Substitutions in a minibinder against a DUF4168 protein

The target is a DUF4168 domain-containing protein from Flavobacteriales.

Target sequence: MKKLFLTLTLALASTALFAQIPSMNSMGIDPGKQTDMLMEQLASKIDMSDEQVAKMTDIHNEFFKAADKIVESGTMEQMNKLMGEKDSKVQSLLSKEDFIKYKEVTKQSTGALLDKMRKKSKE

Starting binder sequence: SIEKLIRMIKTIKRLMKGLIKQIEEAFEEDDDDTAYNAFTLLQYLQNKLVQVQKELAEAEAAQ

Predicted starting complex, target first:
Amino acid sequence: MKKLFLTLTLALASTALFAQIPSMNSMGIDPGKQTDMLMEQLASKIDMSDEQVAKMTDIHNEFFKAADKIVESGTMEQMNKLMGEKDSKVQSLLSKEDFIKYKEVTKQSTGALLDKMRKKSKE
Amino acid sequence: SIEKLIRMIKTIKRLMKGLIKQIEEAFEEDDDDTAYNAFTLLQYLQNKLVQVQKELAEAEAAQ
Repeated sequence: MKKLFLTLTLALASTALFAQIPSMNSMGIDPGKQTDMLMEQLASKIDMSDEQVAKMTDIHNEFFKAADKIVESGTMEQMNKLMGEKDSKVQSLLSKEDFIKYKEVTKQSTGALLDKMRKKSKE
Repeated sequence: SIEKLIRMIKTIKRLMKGLIKQIEEAFEEDDDDTAYNAFTLLQYLQNKLVQVQKELAEAEAAQ
């Protein structure tokens, strides 16, 4: 898919990320910044203890660091395994109710993104 | 270093195509968890792609 589509995808995909700096999202987001943005968004929805916040931060830092390594020479199999491992760790850390809220934070952004991606891919 | 940047761009584009397909398939199956995870990585890869493309252009201009 073309650069314009990918840039639009990033700008539309997260309410917290949209509000921050849409044009700056194309300038390179490191793992720590991505994690910090997510944790800020979650803080408004989930009442986490300090320990839970620290562990959630570690989980997502490692998730994004591993993705950076896959970028150099990785495969979709490695990417899929990484996604499953991250999800399992989050699910083990949070209550069932809080895990549902965790998933809701991204669901609104994901729905809007996919509608636009479907429309552009058919053109 | 230019060759490495070109390889990274190719890898990133291939991975992004796979993630887009995963997102589409996950929504067809009502699998929001898979779509969320693929989307998070897609956002990361989009930003990385722009960064690497900029580095390649700068390296080419310096020749």

All structures and binding outcomes here are computed predictions, and none comes from an assay.

1. What does L15->A do in the binder's first helix? The modelled interface deteriorates, and the starting design remains the parent, the best so far on which each step builds. Leucine rests against target I70, T75 and M76, whereas the alanine variant cannot be placed on the target with confidence. A methyl group is probably too small to fill this largely nonpolar site.

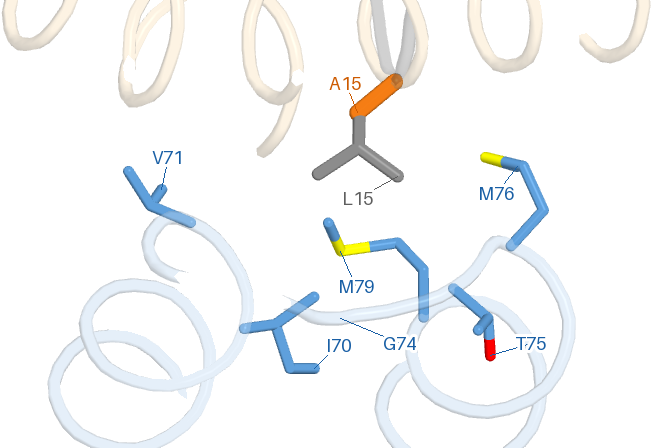
L15->A, with the variant laid onto the earlier pose near target I70, T75 and M76; the old side chain is gray, the new one orange and target residues blue. Only one of the repeated predictions is pictured each time, with dashes for its possible hydrogen bonds; the discussion ignores those that don't recur across predictions.

2. How do Y36->H and N37->K fare together in the second helix? Predicted affinity rises sharply, and this variant becomes the parent. Y36 only grazes target T110, while histidine lies against target K107 and L114. N37 touches target M83, while the longer, positive lysine forms a salt bridge with target D87. Closer packing and charge pairing could both help, but the binder also repositions, and neither substitution can be credited alone.

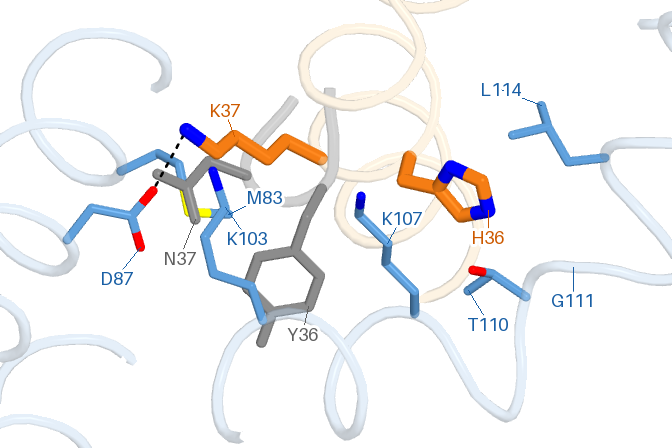
Y36->H and N37->K with target M83, D87, K107, T110 and L114.

3. Does L42->Q, also in the second helix, make a difference? It is inferior by the score and is dropped. Neither side chain keeps a regular contact with the target. Elsewhere, binder N47 meets target F18, and binder I23 loses target M117. The effect may be indirect, perhaps because a polar amide supports the packing between the binder's helices less well than leucine.

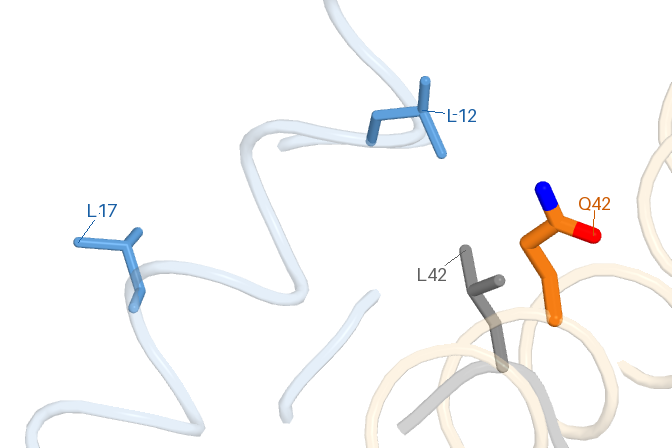
L42->Q with target L12 and L17.

4. What follows from M16->D in the first helix and Q46->G in the second? Predicted affinity is essentially unchanged, so the parent stays. Neither position holds the target consistently, before or after, which may explain why such different chemistry is tolerated. Binder M8 gains target V71 and binder K37 gains target M83, while binder I23 parts from target M117.

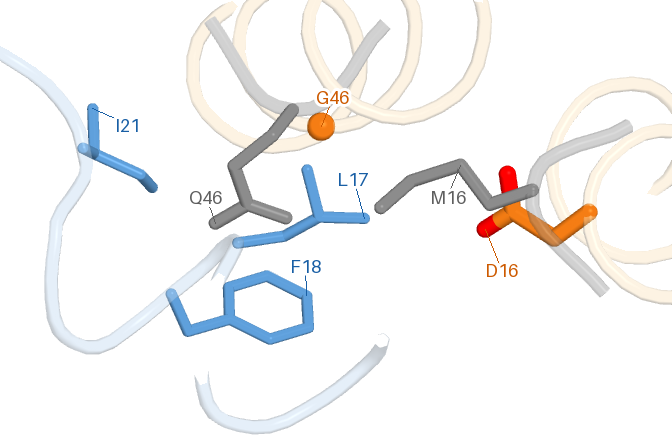
Q46->G and M16->D with target L17, F18 and I21.

5. What about F27->N, late in the first helix? It is expected to reduce affinity and is not kept. The phenyl ring covers target L114, M117 and R118, but asparagine only brushes target K107 and L114. The binder settles differently, with its L15 and L19 reaching target M79, while its I23, D32 and H36 lose target M117, R118 and K107, respectively. A small polar group seems unable to replace the broad nonpolar face that holds this end in place.

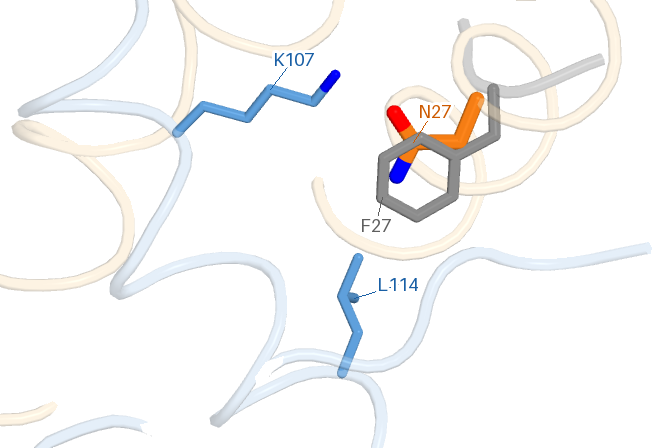
F27->N near target K107 and L114, with the old binder laid onto the new pose.

6. How does the binder respond to L15->Y with Q46->N? The modelled interface deteriorates greatly, and both are discarded. Tyrosine retains leucine's contacts with target T75 and M76 and adds hydrogen bonds to the backbone of target I70, G74 and T75. N46 newly touches target F18, and binder D30 and T40 gain target R118 and M83. However, binder T11 loses target V71, E72 and S73. The bulky ring may push this part of the helix away, although the second substitution prevents a firm attribution.

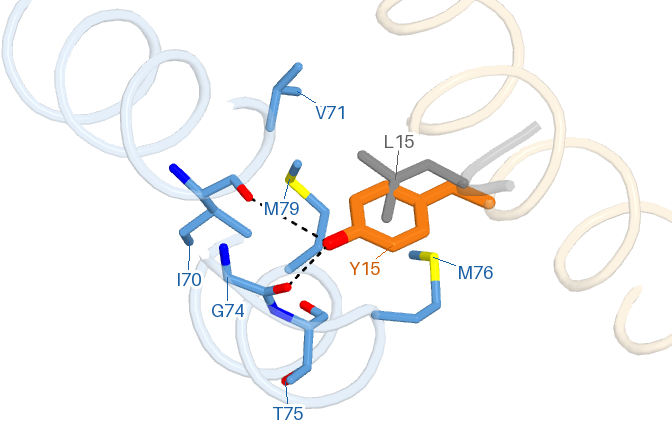
L15->Y with target I70, V71, G74, T75 and M76.

7. What happens with D33->Q, early in the second helix? Predicted affinity falls, so aspartate stays. Both side chains make only marginal contact with target K103 and K107, so the contacts alone do not explain the result. A negative charge can attract nearby lysines without close packing, and neutral glutamine would give up that attraction.

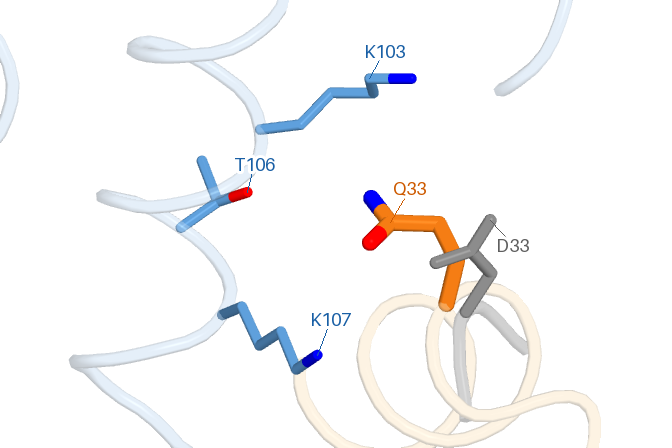
D33->Q with target K103, T106 and K107.

8. Where do G18->Y and E28->R, both in the first helix, leave the design? The pair is inferior by the score, and the parent stands. Tyrosine leans on target M76, which glycine scarcely reaches, and position 28 has no lasting target contact with either charge. Binder Q22 loses its hydrogen bond to target N80. The ring may disturb its neighbours, or the charge reversal may be costly; this step cannot separate the two.

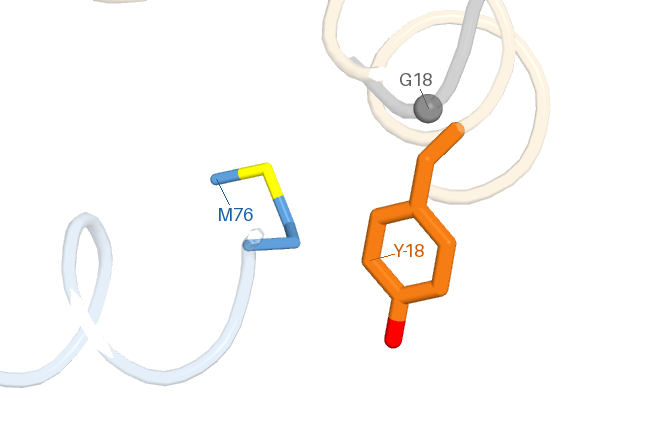
G18->Y with target M76.

9. What comes of pairing M16->I with F39->K, in the second helix? Predicted affinity falls steeply, and neither is retained. M16 has no regular target partner, whereas F39 sits against target T110, L113, L114 and M117. The variant has no reliable modelled placement, so its contacts cannot be read. Since position 16 tolerated aspartate in step 4, the likelier cause is a positive charge forced into a mostly nonpolar patch, though that remains an inference.

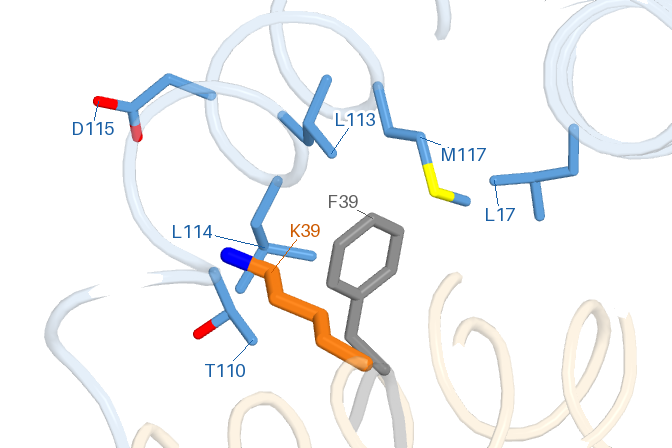
F39->K near target T110, L113, L114 and M117, with the variant laid onto the earlier pose.

10. What is the effect of L19->F, midway along the first helix? The modelled interface improves, giving a new parent. Leucine reaches only target M76, while phenylalanine spans target M76, M79 and N80. Binder Q22, T40 and Y44 also gain contact with target M76, M83 and V71, respectively. Flexible methionine side chains fit well around aromatic rings, and there appears to be room for one here.

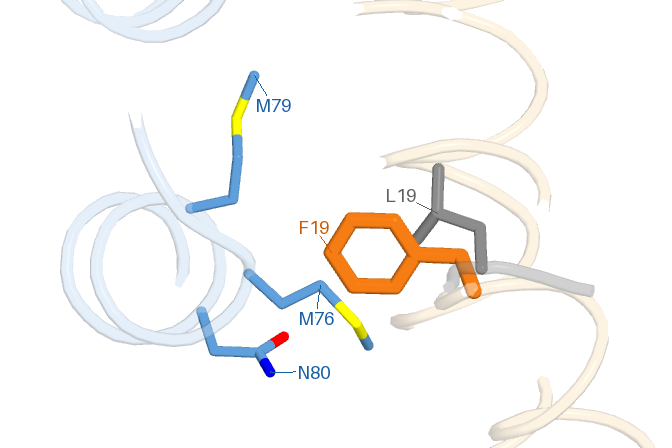
L19->F with target M76, M79 and N80.

11. How does L15->K compare with the parent? It is far inferior by the score, and leucine is kept. Lysine hydrogen-bonds to the backbone of target V71 and G74 and still touches target T75, but gives up target M76. Binder L45 gains target M79, while binder K4 loses target E72 and binder T11 loses target V71 and S73. Taken with alanine and tyrosine, this suggests that the site needs a medium-sized nonpolar side chain, and that backbone hydrogen bonds do not make up for a poorer fit.

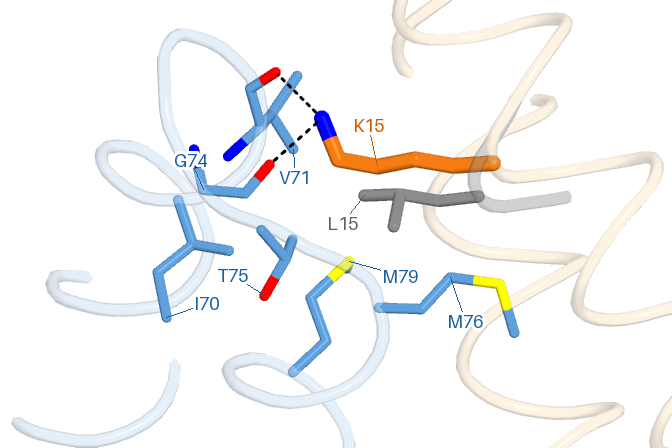
L15->K with target V71, G74, T75 and M76.

12. What does reversing a charge in the first helix with E24->K bring? It is expected to enhance affinity and is carried forward. Glutamate touches target L4, whereas lysine lies against target S121, near the opposite end of that chain. Binder I20, L42 and Q43 gain target M117, I21 and M24, respectively. No new salt bridge appears, so the benefit may come from this wider adjustment of packing.

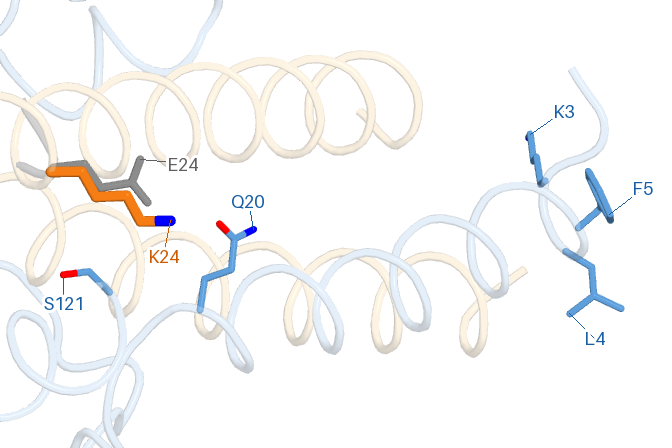
E24->K with target K3, L4, F5, Q20 and S121.

13. Do K13->R in the first helix and L49->I in the second alter the prediction? The modelled interface is about as good as before, and the parent is retained. Arginine keeps lysine's contacts with target A13 and L17 but loses the hydrogen bonds to target S14 and the backbone of target L10. Isoleucine sits more firmly against target F18 than leucine does, and binder V50 joins it there. These conservative substitutions may offset each other, or each may matter little.

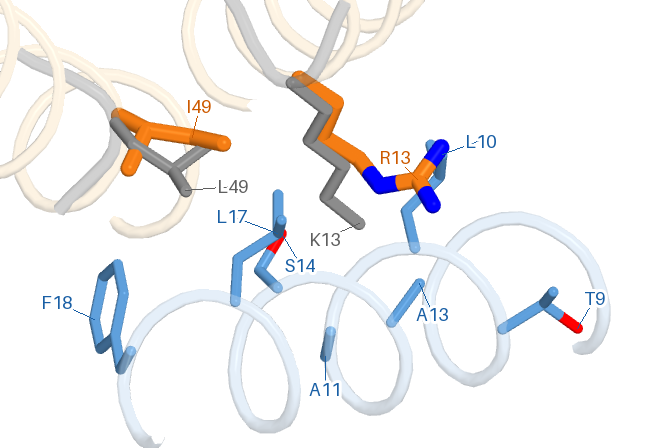
K13->R and L49->I with target L10, A13, S14, L17 and F18.

14. What results from Y44->E and K48->R, a turn apart in the second helix? Predicted affinity falls, and the pair is set aside. Tyrosine contacts target F64, A67, V71 and M79 and hydrogen-bonds to target D68 and the nearby backbone. Glutamate keeps target F64 and bonds to target Q34, but brings a negative charge close to target D68. Arginine preserves lysine's salt bridge with target D68 and its contact with target V71, so the lost ring and the repulsion are the likelier causes. Farther away, binder D32 and K37 lose their salt bridges to target K107 and D87.

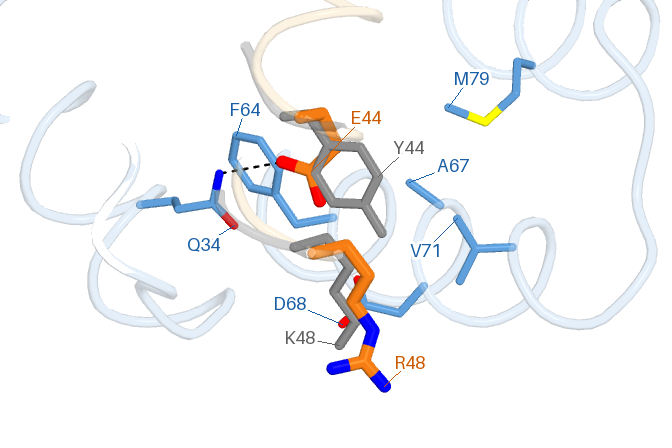
Y44->E and K48->R with target Q34, F64, A67, D68, V71 and M79.

15. What does F39->A do on its own? The variant is superior by the score and becomes the parent. Phenylalanine touches target M24, T110, L113, L114 and M117, while alanine keeps just T110 and L114. Binder I23 and A35 now reach target L114, and binder K37 gains target M83, although binder K17 loses target L17 and binder Q43 and Q46 lose target M24. Removing the ring may let neighbouring residues settle closer. Unlike the lysine of step 9, alanine does so without adding charge to the nonpolar patch.

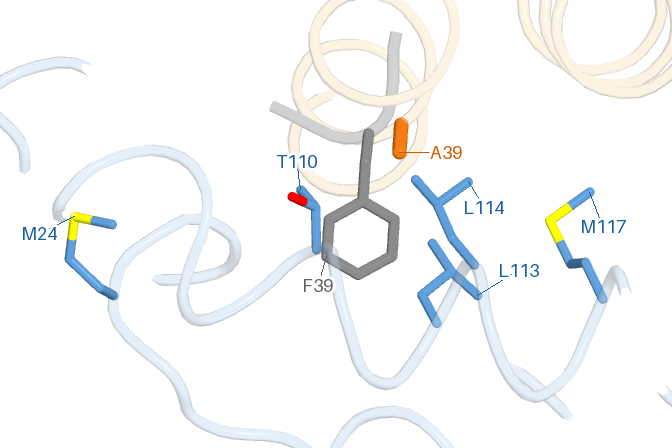
F39->A with target M24, T110, L113, L114 and M117.

16. How do K17->D and I23->S fare in the first helix? Together they are expected to reduce affinity, so the parent is kept. Position 17 has no persistent target contact in either form. Isoleucine nestles against target L114 and M117, whereas serine hardly reaches L114. Binder A35 also loses target L114, and binder H36 loses target T110. Thinner nonpolar packing is the plausible cause, though the charge reversal may contribute.

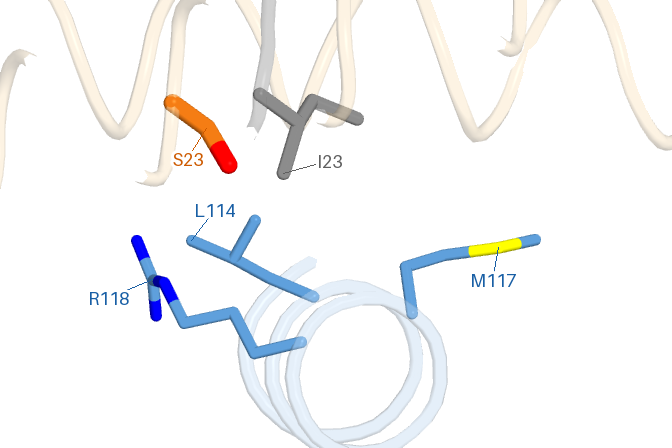
I23->S with target L114, M117 and R118.

The best design overall comes from step 15 and carries L19->F, E24->K, Y36->H, N37->K and F39->A. It is far superior to the start by the score, and its interface is predicted with confidence.

Final binder sequence: SIEKLIRMIKTIKRLMKGFIKQIKEAFEEDDDDTAHKAATLLQYLQNKLVQVQKELAEAEAAQ

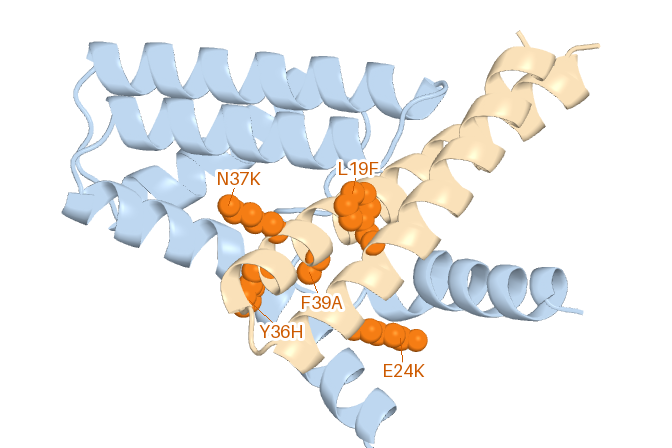
The whole final complex, with the target pale blue, the binder pale orange and the side chains that differ from the start as orange spheres.

The predictions favor a binder that covers two largely nonpolar areas of this target. Around target V71, M76 and M79, they favor leucine at binder position 15, phenylalanine at 19 and tyrosine at 44, whose hydroxyl can also bond to target D68. Around target L114 and M117, they favor substantial nonpolar side chains at binder positions 23 and 27, with a small alanine at 39.

At the edges, the favored binder pairs D32 and D33 with target K107 and K103, K37 with target D87, and a positive residue at 48 with target D68. Binder H36, introduced together with K37, fits beside target T110, and lysine is preferred to glutamate at binder position 24.

On the binder, the predictions argue against shrinking, enlarging or charging L15, and against polar replacements for F27 or L42. With less certainty, since these came in pairs, they also disfavor serine at 23, lysine at 39 and an acid at 44. Extra contacts at one position are worth having only if the rest of the interface stays well seated.